The target is a peptidase A2 domain-containing protein from Sphingomonas. Its site centres on an exposed strand edge, lined with methionine and phenylalanine and flanked by loops.

Target sequence: MMRRFAWLLLATLTAAAPPPTERVIAPDGLVPVTINGVTRTVRIDPGATAMPIITTEFAKASSMKPGMFGFMMGFGPNVRISGGTALARVAFGGGNPAKRRIGFTEKPFASGIAGVFGPGSLPDPIVHFRLRDSVAGERTTVFPMVDQGDLFGGWAERFAIIMVEGQPMRVRFDPHHPRTLANAGAAVRLARAYGGTLSGSTSPAEIAFGVERPIRAMTLATPLTVGPLSIATLGVRTVDHGNTDTIADADQHADPNEVVVTGKGKHDIKRDRLSIGADQLNRCSSIVFDKPARQIRLSCR

The starting design, an 82-residue minibinder: MKLEVVDQKMYYDVKNNAIEIETLILGPITESQVREAQLEVLKLDLEWIEKNKIDLPEIPRIKMEILDDGKRYLRVRTTFYL

Predicted structure:
Amino acid sequence: MMRRFAWLLLATLTAAAPPPTERVIAPDGLVPVTINGVTRTVRIDPGATAMPIITTEFAKASSMKPGMFGFMMGFGPNVRISGGTALARVAFGGGNPAKRRIGFTEKPFASGIAGVFGPGSLPDPIVHFRLRDSVAGERTTVFPMVDQGDLFGGWAERFAIIMVEGQPMRVRFDPHHPRTLANAGAAVRLARAYGGTLSGSTSPAEIAFGVERPIRAMTLATPLTVGPLSIATLGVRTVDHGNTDTIADADQHADPNEVVVTGKGKHDIKRDRLSIGADQLNRCSSIVFDKPARQIRLSCR
Amino acid sequence: MKLEVVDQKMYYDVKNNAIEIETLILGPITESQVREAQLEVLKLDLEWIEKNKIDLPEIPRIKMEILDDGKRYLRVRTTFYL
């Protein structure tokens, strides 16, 4: 074949598509958001739940009127928060408004912020969370990304996928939360795969919105690898999404006040969650959500 | 049976991508009447779903829970997974 076929494939048959527009989010995640002419500071947070949620003050200042349709967020058995919702046109910085269903609550936010929005809430196809300056020799890992769907506003949660004993596990990167945590269902799978052992007493940890859940420490005999991260210890939400009865316990569980809810429910692995917090992400410079490519890219030392 | 519905609240479950409807019914509702009450609540819930043009999966997953004992009130939670 004497023709320079490679040149024809590269140069003459397709126009190069322009690169997707990228938004860079500063390390604190703070962005001005405008609703009905009112501007407040929110956090764009890779660890945020699906629905955008603002303070009741911001909702009132923006003249938002709740309908009969609210939101709820479950944290564990009989532990939930709820609030109203409304449709609103939301501008992120100087951009054009996008229509979103917004939740609002009286529950606490971090000081000085009026809302928390996930990367799915932004209209931008690529959302780059700059956690800190990059350094030479960092390694970038690409994860498959899944979302929860977008039936009610296109803000669906976005998760990285790892494989644990041949089954997927959804991973959230949560740089604004101090702790790496797994729910009980995820912890059972991790303990089986990596030789996990619970130890120490149960203690409370805040998950979000001032909600505390019981946590115990787990050590893995073989560290879990998540891209460039090697995770040998994590917190376990021992009664959230299952129980930890099958995990080895160095201390025998000694908290008689811990509520164990035994449901007849099947273990739904799609509800397993590993949330990687600042305790692991402190060595990472960036998290990139690439919506068209359906990828999350993590860059760490 | 005819239910006296005192209150009904509808929520989007942001973590499970589900619709939750909680219906509060004035009691007494005896243990033998609970199944019939649940069926009537499900009928009301489906009417609400249709009225609000919410698309359910072709074969919907539905969970119903009884949250009170029915002596003063019966509280029913219906969850429609989307």

All structures here, and all verdicts on whether a change helps, harms or preserves binding, are computed rather than measured. Each mutant is built on the template, meaning the best design so far, and compared with it. At the outset, the binder's first strand pairs with the backbone of target G70 and M72.

What happens when the binder takes Y12K and E20M? The mutant ranks far lower, with no reliable placement on the target. In the template, Y12 on the first strand rests against target M51, F69 and F152, while E20 on the second forms a salt bridge with target R80. Putting a charge into a greasy patch and removing a charge pair could both hurt.

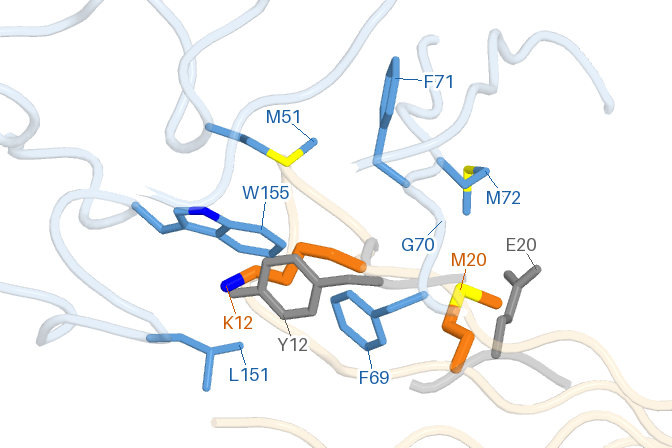
Y12K and E20M, with old side chains in gray, new ones in orange and target residues, including M51, F69 and M72, in blue. Throughout, dashed lines are the polar contacts of just the one model drawn; the description keeps to bonds found in a majority of the models.

How do E22Q and T78V fare? They come out ahead in the prediction, and both enter the template. Binder residue 22, on the second strand, only grazes target R80 before and after, and residue 78, on the fourth, makes no lasting contact. The contacts do not explain the gain.

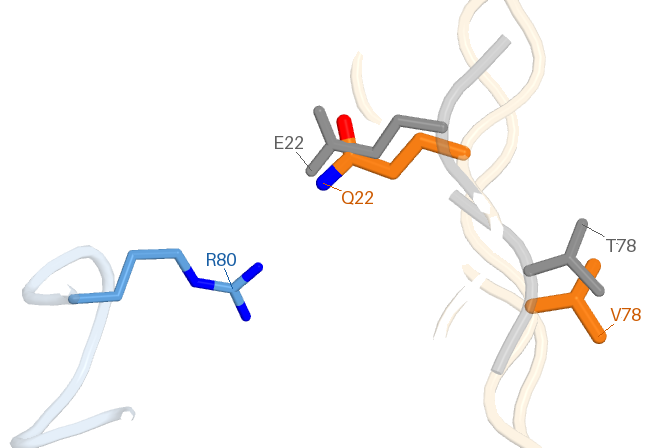
E22Q and T78V, shown with target R80.

What about M10L with K15E? The modelled interaction gets weaker. On the binder's first strand, leucine keeps methionine's contacts with target F69 and G70. In the following loop, K15 lies against target M73 and hydrogen-bonds with G74 and Q148, whereas glutamate merely rests on G74, making it the likelier cause.

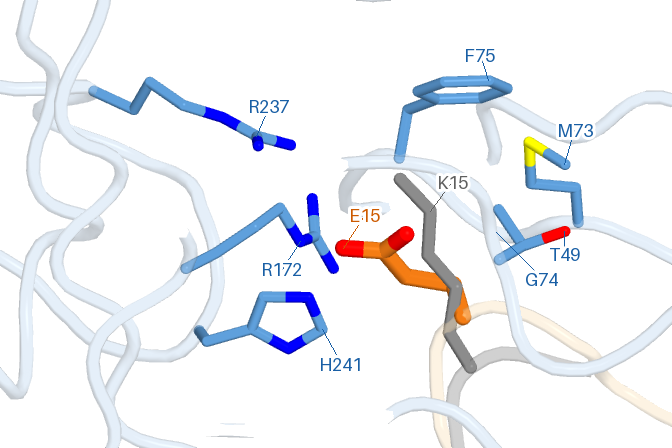
K15E beside target M73, G74 and F75.

And if K15E is paired with E58Y? This mutant underperforms in silico. Glutamate again gives up the loop's hydrogen bonds, only brushing target G74, E157 and R273. Position 58, on the binder's third strand, has no stable contact with either side chain.

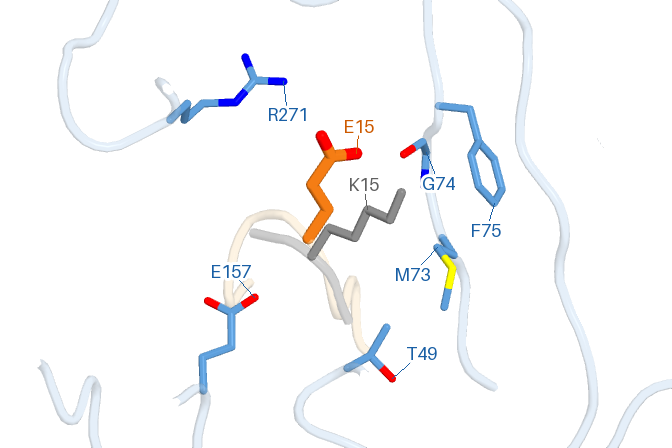
K15E with target G74, E157 and R271.

What do D45I and N52L do in the binder's helix? The design ranks far lower and finds no dependable bound position. Binder D45 has no lasting contact in the template and N52 just skims target M68, so lost contacts explain little. The added hydrophobic side chains may disturb the binder's own structure.

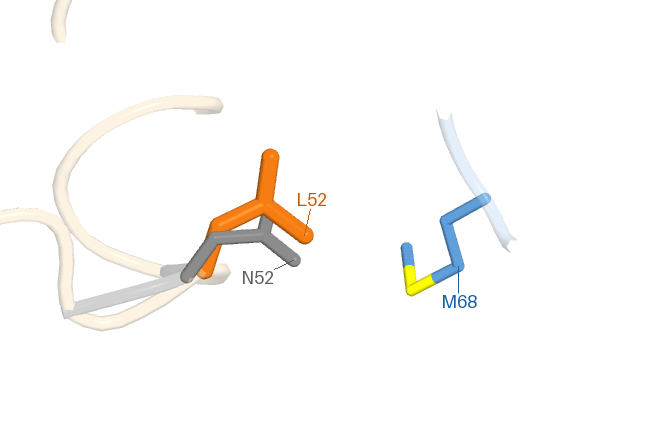
N52L near target M68, with the mutant laid onto the template's pose.

How does N52M with R77D compare? It comes out behind in the prediction. The new methionine scarcely reaches target F69, and aspartate on the fourth strand removes a positive charge near target R80. That relief looks useful, but binder V14 loses target M51 and binder K15 loses its hydrogen bond to target G74, which may outweigh it.

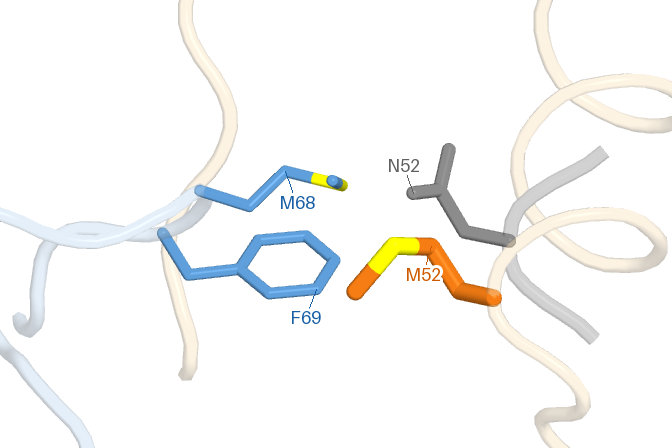
N52M alongside target M68 and F69.

What follows from N16Q and E20W? The mutant ranks lower. Binder loop residue 16 loses its faint contact with target Q148 and R271, and tryptophan trades the salt bridge to target R80 for packing against M72. Binder V14 and K15 also shed contacts, suggesting a less well seated loop.

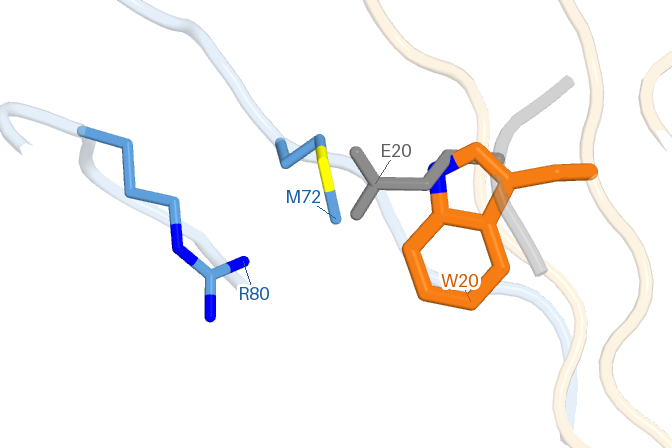
E20W with target M72 and R80.

Where do K15H and I19A leave the design? It falls far behind in the prediction, with no trustworthy docked arrangement. Histidine replaces the well-connected loop lysine, while alanine shortens a second-strand residue that only grazes target L151 but might support the binder's fold. Either could be responsible.

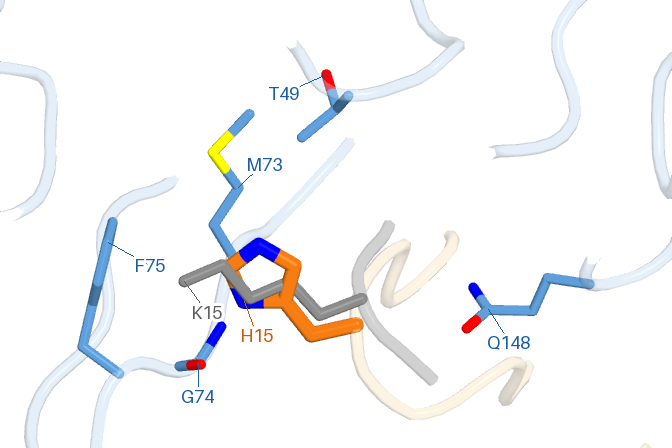
K15H near target M73, G74 and Q148.

What comes of combining K15E, L46Y and M64P? The modelled interaction weakens. Binder positions 46, in the helix, and 64, on the third strand, make no persistent contact before or after. Glutamate again lacks the hydrogen bonds made by K15, and binder V14 loses target F71, which points toward the loop.

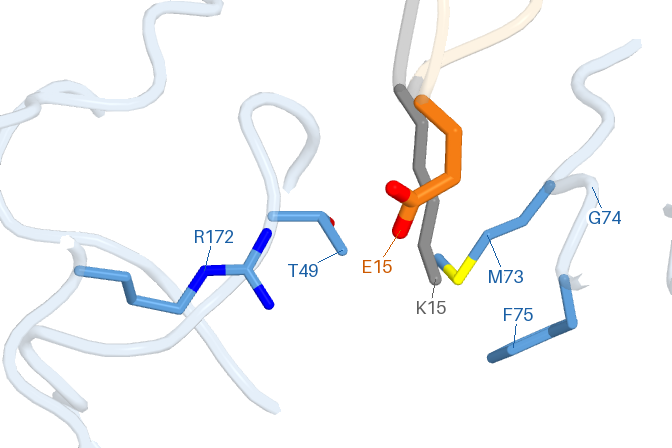
K15E among target T49, M73, G74 and F75.

What comes of combining E58Y, P60I and M64P? This mutant ranks far higher and becomes the template. The pose shifts, and these previously unengaged third-strand positions meet another target strand. Binder Y58 pairs with the backbone of target G263 and leans on G263 and K264, binder I60 pairs with target V261, and binder P64 touches target N257. Binder D13 also gains a hydrogen bond to target G74, while binder K15 gains target F75 and releases Q148.

Proline lacks a backbone NH, so replacing it at position 60 plausibly permits the pairing. E58Y and M64P made no such contacts in earlier mutants, but both came with K15E, and no mutant isolates P60I.

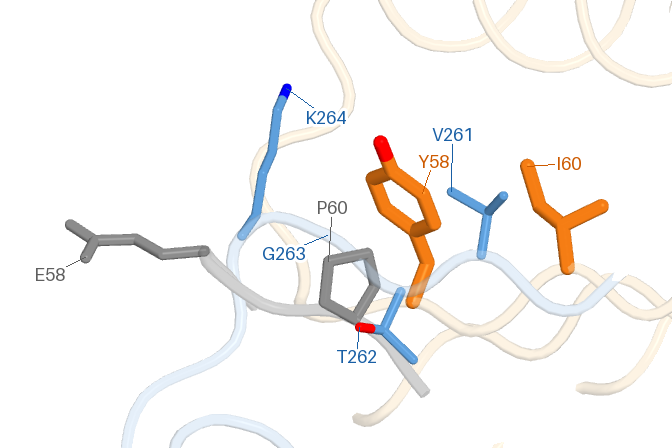
E58Y and P60I along target V261 to K264, with the old binder laid onto the new pose.

How does this template respond to M10Q and E50D? It ranks about the same, and neither substitution is kept. Glutamine preserves the packing against target F69 and the backbone bond to G70, which needs no particular side chain. Binder helix position 50 stays unengaged.

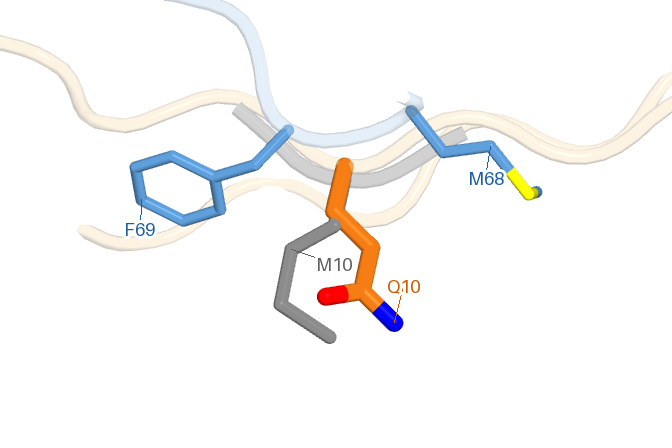
M10Q next to target M68 and F69.

What is the effect of D13N with Y58F? The modelled interaction gets much weaker. On the first strand, asparagine keeps target M72 but loses M73 and the hydrogen bond to G74. Phenylalanine still pairs with target G263 but no longer reaches K264. Binder K15, N16 and E20 lose contacts too, so the aspartate's charge, the tyrosine's hydroxyl or both may matter.

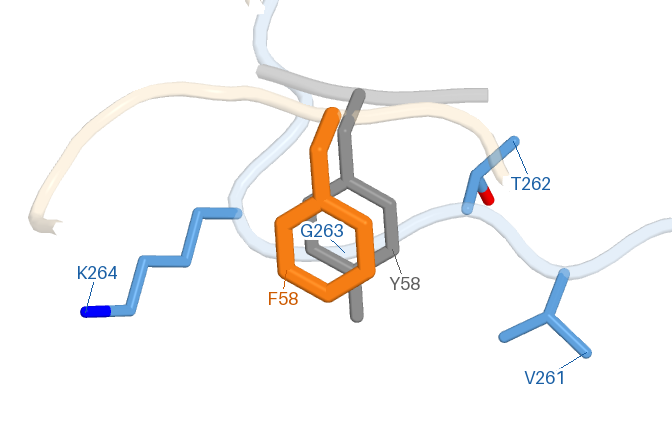
Y58F beside target G263 and K264.

How about D13S and R61E? The mutant underperforms badly in silico, and its position on the target becomes uncertain. Binder R61, on the third strand, lies against target P77 and V260 and forms a salt bridge with E258, which glutamate would be expected to repel. Serine may also fail to replace aspartate's bond to target G74.

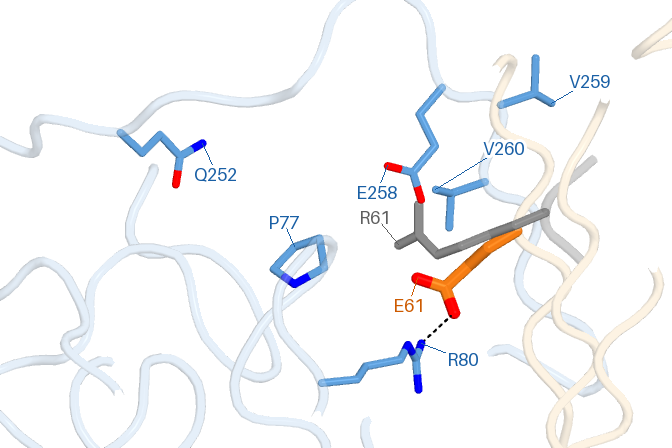
R61E with target P77, E258 and V260.

Where does a mutant with M10L, E20R and Y58L land? It ranks far lower. Binder L10 keeps the existing contacts. Binder R20 finds a salt bridge with target D249 but sits near the like charge of R80, and binder L58 keeps its backbone pairing while losing target K264. These latter substitutions are the likelier culprits.

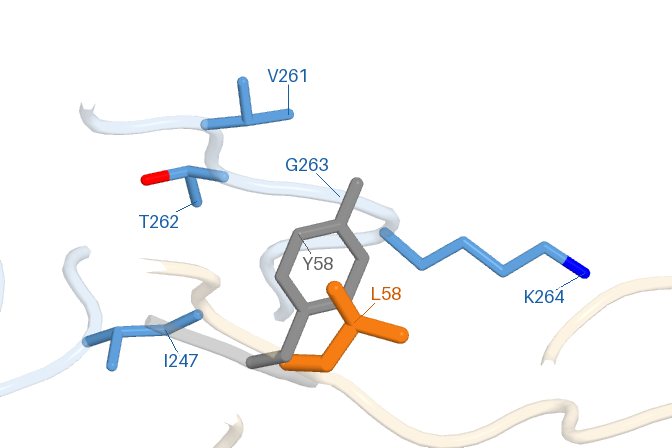
Y58L facing target V261 to K264.

What do L56A and Y81L change? The prediction is about level, and the template stays. Binder loop residue 56 skims target G263 and K264 either way. On the fourth strand, leucine keeps target R271 but gives up H241 and G242, suggesting that those contacts are dispensable.

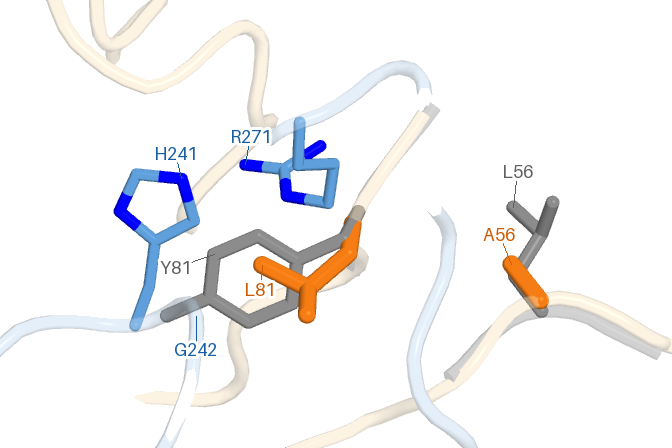
Y81L and L56A, shown with target H241, G242 and R271.

How do Y11I and K15H perform? They come out far behind in the prediction. Histidine retains lysine's packing against target M73 and F75. On the first strand, isoleucine keeps target F71 and M72 but loses G70 and S82, and neighbouring binder M10 lets go of target F69 and G70. The strand may be fraying without its tyrosine, though K15H could contribute.

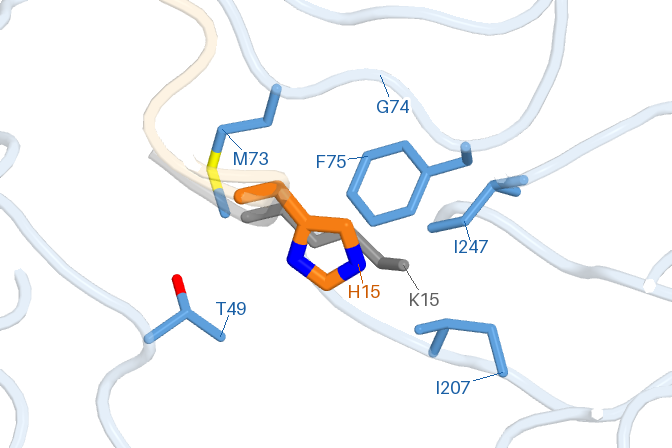
K15H beside target M73 and F75.

The best design overall carries E22Q, E58Y, P60I, M64P and T78V. It ranks far higher than the start and has a confidently predicted interface.

Its sequence: MKLEVVDQKMYYDVKNNAIEIQTLILGPITESQVREAQLEVLKLDLEWIEKNKIDLPYIIRIKPEILDDGKRYLRVRVTFYL

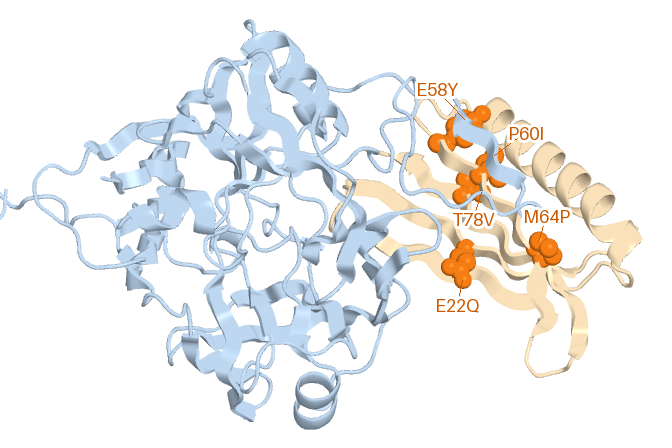
The final complex, with the target in pale blue, the binder in pale orange and the substituted side chains as orange spheres.

The predictions favor a binder that pairs backbone to backbone with the target both at G70 to M72 and at V259 to G263. Because substitutions came in groups, individual preferences are inferences. Around the first stretch, the binder appears to want aromatic Y11 and Y12, hydrogen-bond-accepting D13, hydrophobic V14 and the long side chain of K15, plus acidic E20 opposite target R80. Along the second, it appears to want tyrosine at 58, a strand-forming residue such as isoleucine at 60, and positive R61 opposite target E258. Binder positions 10, 50, 56 and 81 look more tolerant.

The predictions argue against proline at binder position 60, a positive charge at 12, charge reversals at 15, 20 or 61, and hydrophobic replacements at 45 and 52. Even conservative changes at 13 and 58 are costly when made together.